Side-chain swaps in a minibinder against a DUF3304 protein

The target is a DUF3304 domain-containing protein from Gammaproteobacteria, possibly a single domain of it, and the binder is a helical miniprotein of 71 residues.

Target sequence: LIQERHGGASIVVHSVIDRPISYVYVNGNMGGNTFAFDGLNSGGSSAGPYRIEGDTVKIEWELDMTEEQEKSGFQFEKHTITLPMPKREKGQDNFYVLFLPDNQVMVRWVGWGIPGMKDVIDTYRTEK

Starting binder sequence: GYYGIASKYFTKEEYLDAVDETKNYSERALKHIIEVYLEEAIKNPGRLIFKQIYLLYLGVYKEIMERRAAQ

Folding the sequences together gives this model.
């Protein structure tokens, strides 16, 4: 049996949720934080390198609040999800995590110089 | 301002962008981000980025609290 080996990976975090995200962990590795989506800026914090391996991947994150959200009664929300590990091809050294409405999470392996999640993020932008 | 705390590692533009992105966050949210990065910096001292981001948000927090106190 021949196992394909890959090098370390950067975690890249994007969000189109209008709440701050205090932290993101990918299989226990800190991926960073991201800002509340404002219709334009979806983040893009990056952390690494990490070894991100296995048949599944566990994503942990915490939703936080703006002042107005806090006054409206929003609370911290801790979330976790376990997803199938996407297939990683040679040269894909960036593990993208995109937070979507209704606590959905999309993950992709992405190579350098490729707009990894732009196709999805653009559907949420409010400006041309 | 408080750019001086982070100025060794971040440009003033990067600092002001971080202030602008978080200026409307609850104080609890700002403190929580600082706590998370401080904890990560302690757990992973060889990953200097966590300490650098901790210092960034410490400066950002102080800037925002000062601006709110002046309102």
């Amino acid at each position: 049996l021949i196992q394909e080996r890959h090098g370390g990976a950067s975690i890249v975090v994007h969000s189109v949720i209008d709440r701050p995200i205090s932290y993101v962990y990918v299989n226990g590795n800190m991926g960073g934080n991201t800002f509340a989506f404002d219709g334009l800026n979806s983040g893009g914090s990056s952390a690494g390198p990490y070894r991100i391996e296995g048949d599944t991947v566990k994503i942990e994150w915490e939703l936080d609040m703006t002042e107005e959200q806090e006054k409206s009664g929003f609370q911290f929300e801790k979330h976790t999800i376990t997803l199938p590990m996407p297939k990683r091809e040679k040269g894909q050294d960036n593990f993208y995590v995109l937070f979507l409405p209704d606590n959905q999470v999309m993950v992709r392996w992405v190579g350098w110089g490729i707009p990894g999640m732009k196709d999805v993020i653009d559907t949420y932008r409010t400006e041309k | 301002g408080y750019y001086g705390i982070a100025s060794k590692y971040f440009t003033k533009e990067e600092y002001l962008d971080a202030v602008d992105e978080t200026k409307n966050y609850s104080e609890r949210a700002l403190k929580h981000i600082i706590e998370v990065y401080l904890e990560e910096a302690i757990k992973n001292p060889g990953r200097l980025i966590f300490k650098q981001i901790y210092l960034l948000y410490l400066g950002v927090y102080k800037e925002i609290m000062e601006r709110r106190a002046a309102q």

The target's site includes a strand surface bearing Tyr23, Tyr25 and Met30, loops bearing Asn33, Phe35 and Tyr50, and an acidic stretch from Glu62 to Glu70. All structures and binding outcomes here are computational estimates, and none has been measured. Each candidate makes one swap in the reference, meaning the best design so far.

1. The first swap, p.Tyr15Phe, lies in binder helix 2, where the tyrosine has no steady contact with the target. Predicted binding is essentially unchanged, and the starting design remains the reference. Phenylalanine makes no lasting contact either, which suggests that the hydroxyl matters little to the interface.

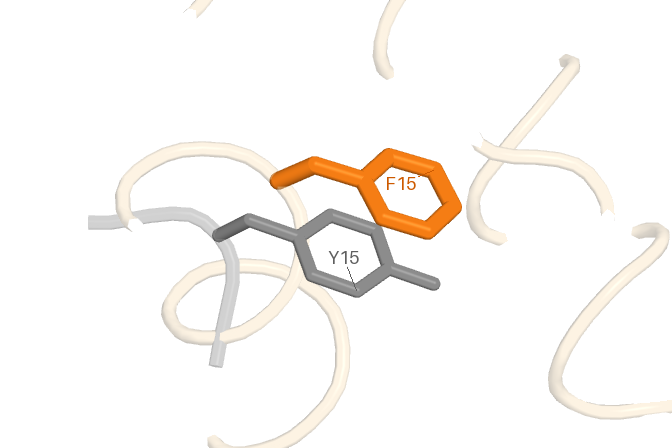
The p.Tyr15Phe swap, with the old side chain gray and the new one orange; target residues, blue in close-ups, are too distant to appear here. Here and below, any dashes link polar atoms that lie close in one sampled model; the text follows the consensus of the predictions, so the two can differ.

2. Also in helix 2, p.Ala18Thr replaces an alanine that does not consistently touch the target. The candidate is predicted to bind better and becomes the reference. Thr18 has no steady contact in this model, but binder Ile33 now rests against target Ser22. A small shift in how the helices sit could be responsible.

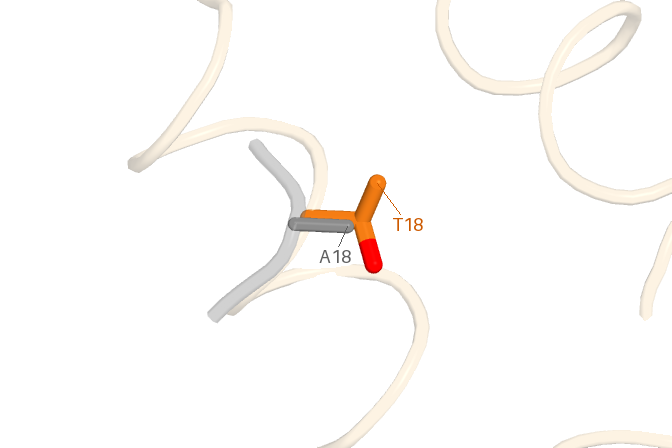
The p.Ala18Thr swap, with no target residue near enough to draw.

3. In p.Glu21Lys, the charge is reversed on a helix 2 residue that lies against target Phe35. This swap is expected to enhance affinity and is carried forward. Lys21 keeps the Phe35 contact. In the starting design the glutamate sits near target Asp38, so relief of repulsion between like charges is a plausible reason.

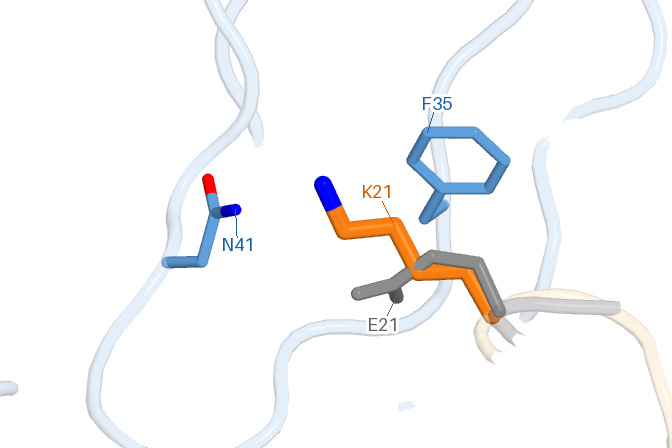
The p.Glu21Lys swap beside target Phe35 and Asn41.

4. In helix 3, p.Ala29Thr enlarges a residue that touches target Asp64. The candidate performs about equally in silico, so alanine stays. Thr29 keeps that contact, reaches target Pro20 and hydrogen-bonds to the backbone of target Met65. The cost of placing a beta-branched residue in a helix may offset these additions.

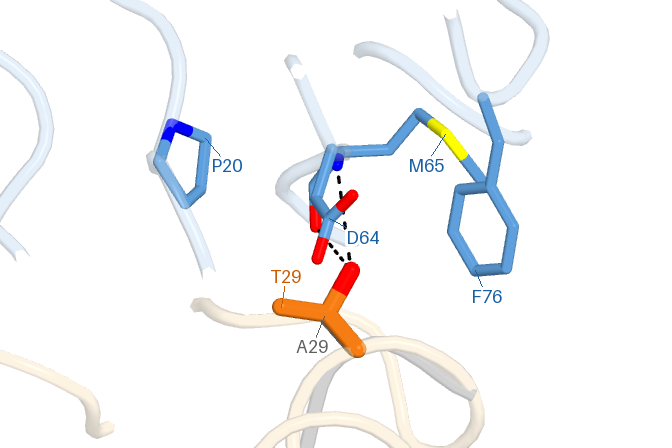
The p.Ala29Thr swap among target Pro20, Asp64, Met65 and Phe76.

5. The swap p.Arg68Tyr replaces a helix 4 arginine that lies against target Glu67 and forms a salt bridge with it. The candidate is predicted to bind far worse and is set aside. It cannot be placed reliably on the target, so its contacts are unknown. A neutral ring cannot reproduce the charge pairing, which probably accounts for the drop.

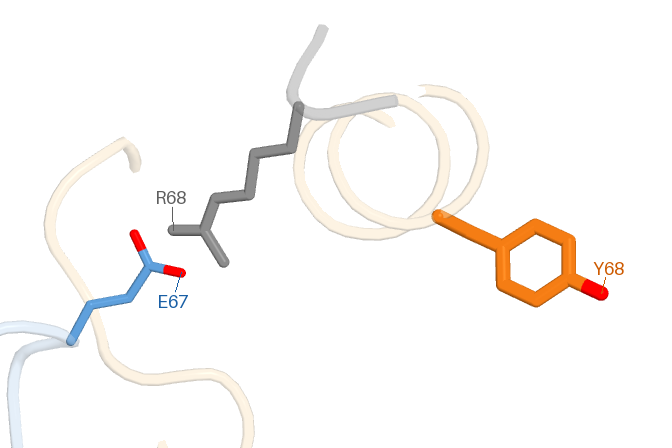
The p.Arg68Tyr swap near target Glu67, with the variant overlaid on the reference pose.

6. With p.Val36Phe, a ring replaces the helix 3 valine that nestles against target Tyr23 and Met30. This is predicted to destabilize the complex, and valine is retained. Phe36 meets target Tyr23 and Tyr25. Although some contacts form elsewhere, binder Ser26 loses a hydrogen bond to target Met65, and binder Ile33 and Tyr37 part from target Ser22 and Gly32, respectively. The extra bulk seems to shift the binder on the strands.

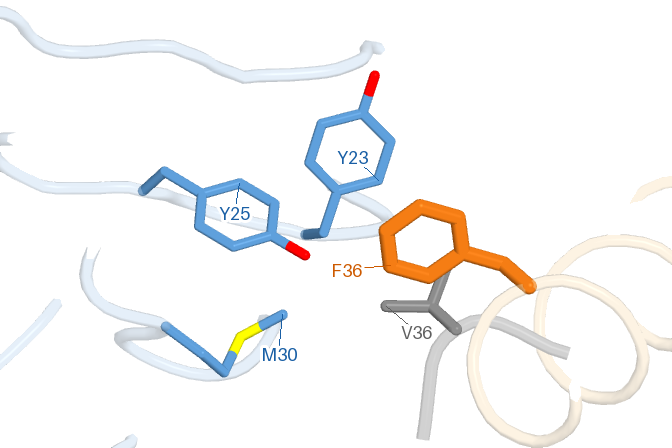
The p.Val36Phe swap facing target Tyr23, Tyr25 and Met30.

7. In a binder loop, p.Arg47Val removes an arginine that hydrogen-bonds to the backbone of target Pro49 and leans on target Tyr50. The candidate underperforms in silico and is dropped. Val47 makes no persistent target contact, presumably because its side chain is too short and has no hydrogen-bond donor.

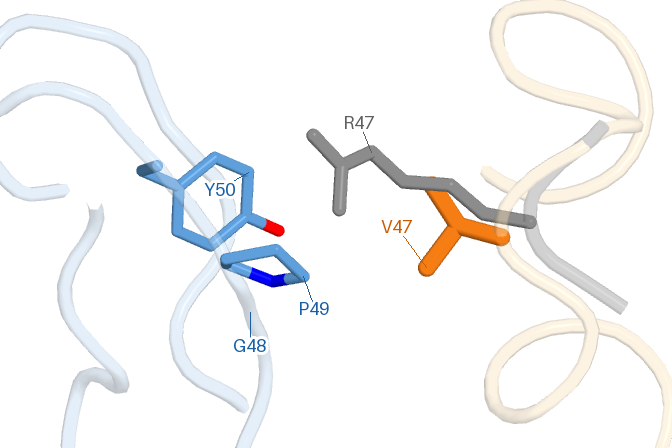
The p.Arg47Val swap beside target Gly48, Pro49 and Tyr50.

8. The swap p.Ile53Lys puts a charge in helix 4, at a position with no steady target contact. It is predicted to stabilize the complex, and it joins Thr18 and Lys21 in the reference. Lys53 also lacks a regular partner on the target, though binder Arg28 now lies against target Asp64. Longer-range attraction to the acidic site is possible, but direct contacts do not explain the gain.

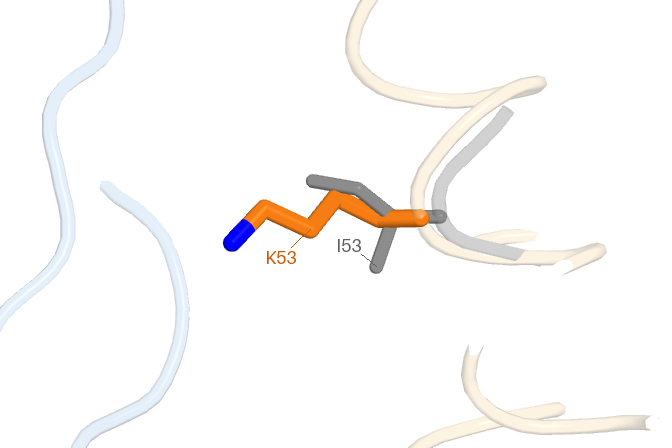
The p.Ile53Lys swap, with no target residue within drawing distance.

9. A binder loop residue with no lasting target contact is lengthened by p.Asn44Gln. Expected affinity stays about level, and the reference stands. Gln44 only grazes target Tyr50, while binder Phe50 picks up target Ala47. These contacts are probably too marginal to matter.

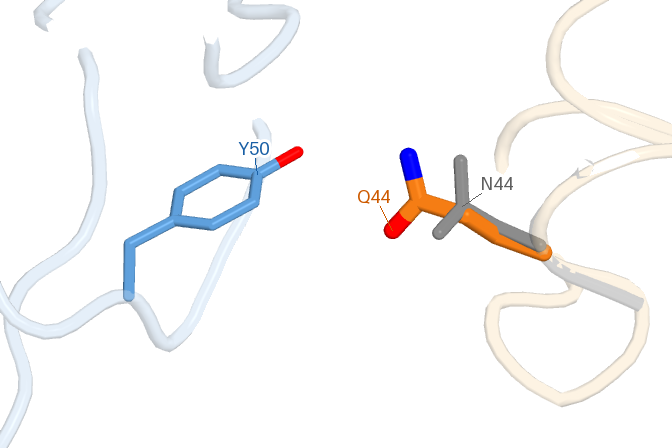
The p.Asn44Gln swap near target Tyr50.

10. In the loop between helices 2 and 3, p.Tyr25Leu changes the binder's own Tyr25, which rests on target Pro20 and hydrogen-bonds to the backbone of target Ala36. The swap is expected to reduce affinity and is not kept. Leucine still touches Pro20, but the bond to Ala36 is gone. Neighboring contacts rearrange, with binder Ser26 trading a hydrogen bond to target Met65 for one to target Glu70. The tyrosine's ring and hydroxyl likely help position this loop.

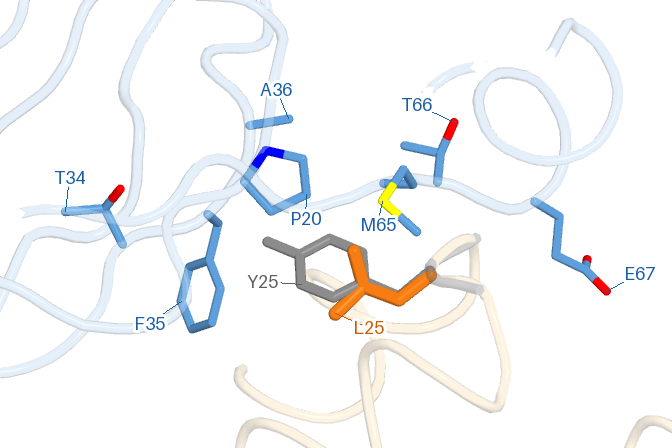
The p.Tyr25Leu swap, with target residues including Pro20, Phe35, Ala36 and Met65.

11. At the same position, p.Tyr25Asp puts a short acid in place of the tyrosine that spans target Pro20 and Ala36. This candidate underperforms by a wide margin in silico, so tyrosine stays. No dependable bound arrangement emerges. Aspartate probably gives up the nonpolar contact that leucine preserves, while bringing negative charge close to the target's acidic stretch.

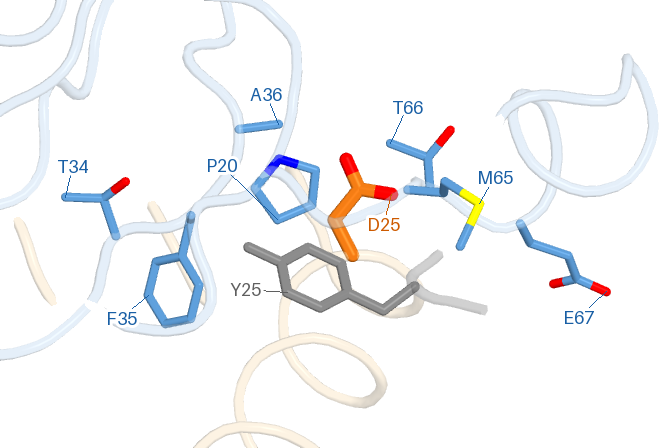
The p.Tyr25Asp swap, with target residues including Pro20, Ala36 and Glu67.

12. Next along the loop, p.Ser26Lys replaces a serine that touches target Glu70 and hydrogen-bonds to the target Met65 backbone through both its backbone and its side chain. The candidate is predicted to bind worse, leaving the reference as it is. Lys26 forms a salt bridge with Glu70 but loses the bonds to Met65. Binder Asn24 also loses its backbone bond to target Glu67, and binder Arg28 switches from target Glu62 to Glu70. New charge pairs apparently cannot replace the close backbone fit.

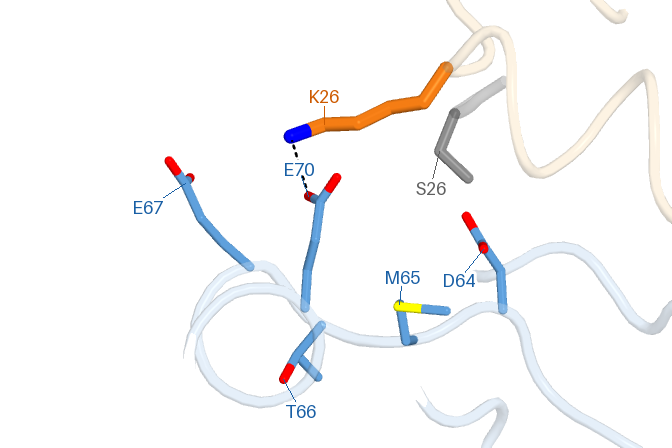
The p.Ser26Lys swap beside target Asp64, Met65, Thr66, Glu67 and Glu70.

13. In helix 4, p.Phe50Trp enlarges a ring that sits on target Met30. Modelled binding is much the same, and phenylalanine is retained. Trp50 touches both Met30 and target Ala47, while binder Arg28 lets go of target Glu62 and Asp64, and binder Ile33 leaves target Ser22. The gains and losses may cancel.

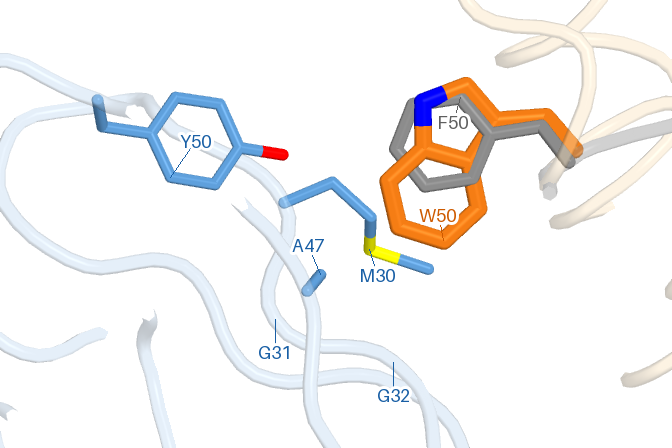
The p.Phe50Trp swap, with target residues including Met30, Ala47 and Tyr50.

14. Back in helix 2, p.Lys21Leu removes the charge from a residue that now lies against target Phe35 and Asn41. The candidate roughly matches the reference in silico, so lysine stays. Leucine keeps both contacts. This suggests that the earlier gain here owes more to removing glutamate than to adding a positive charge.

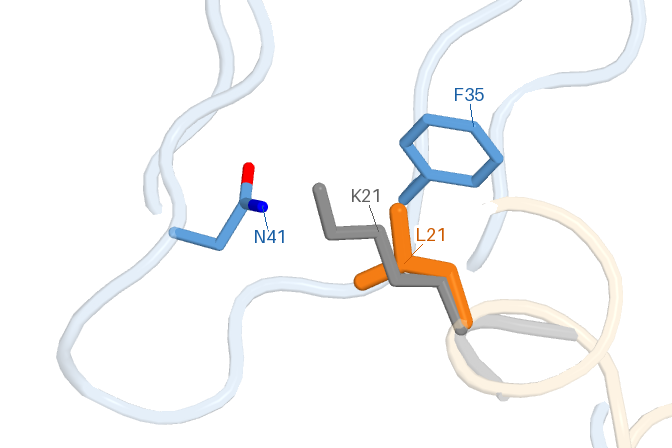
The p.Lys21Leu swap beside target Phe35 and Asn41.

15. The swap p.Gly4Glu adds an acidic side chain in helix 1, where glycine has no steady target contact. Predicted affinity hardly moves, and the swap is not adopted. Glu4 does not engage the target either, and is probably too remote for its charge to count.

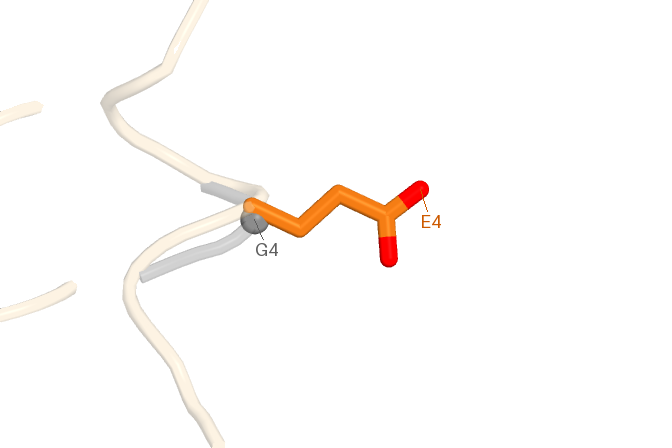
The p.Gly4Glu swap, with no target residue close enough to show.

16. With p.Phe50Ile, a branched aliphatic side chain replaces the helix 4 ring that covers target Met30. The swap is predicted to destabilize the complex and is left out. Ile50 still touches Met30, so the contacts alone do not explain the result. Since tryptophan is tolerated, a broad aromatic face may suit the methionine better.

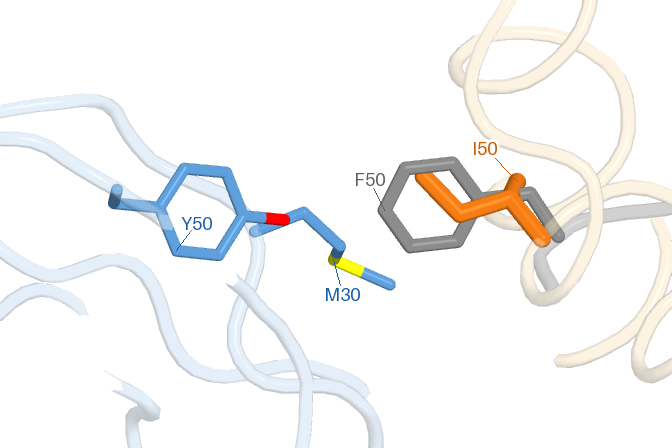
The p.Phe50Ile swap near target Met30 and Tyr50.

The best design overall is candidate 8, which carries p.Ala18Thr, p.Glu21Lys and p.Ile53Lys. It is predicted to bind far better than the starting design, and its interface is modelled with confidence.

Final binder sequence: GYYGIASKYFTKEEYLDTVDKTKNYSERALKHIIEVYLEEAIKNPGRLIFKQKYLLYLGVYKEIMERRAAQ

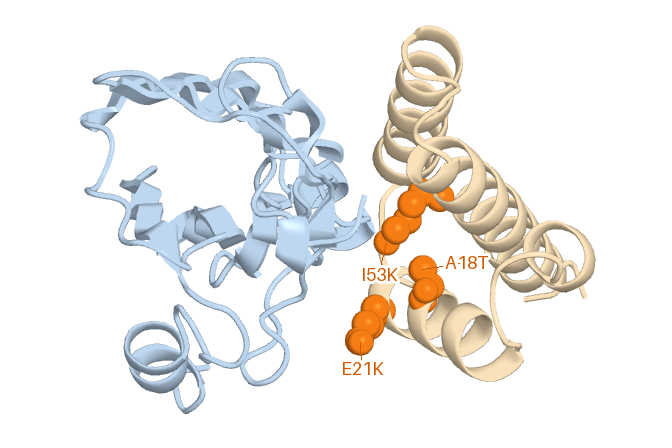
The whole final complex, with the target pale blue, the binder pale orange and the side chains that differ from the start as orange spheres.

Along the target's acidic stretch, the predictions favor a closely fitted binder loop, with Asn24 and a small Ser26 bonding to the target backbone and Tyr25 reaching target Pro20 and Ala36. They also favor arginine at binder position 68, paired with target Glu67, and at position 47, reaching target Pro49 and Tyr50. Over the strands, they prefer a compact nonpolar residue at binder position 36 and an aromatic one at 50. Binder Arg28, His32, Tyr37, Glu40 and Tyr57 supply further polar contacts in the model, though no swap tests them.

At the margins, the predictions favor threonine at binder position 18, which touches target Phe35 in the final model, lysine at 53, and lysine or leucine at 21. They disfavor acids at binder positions 21 and 25, a long side chain at 26, a bulky ring at 36, and loss of the rings at 25 and 50 or the arginines at 47 and 68.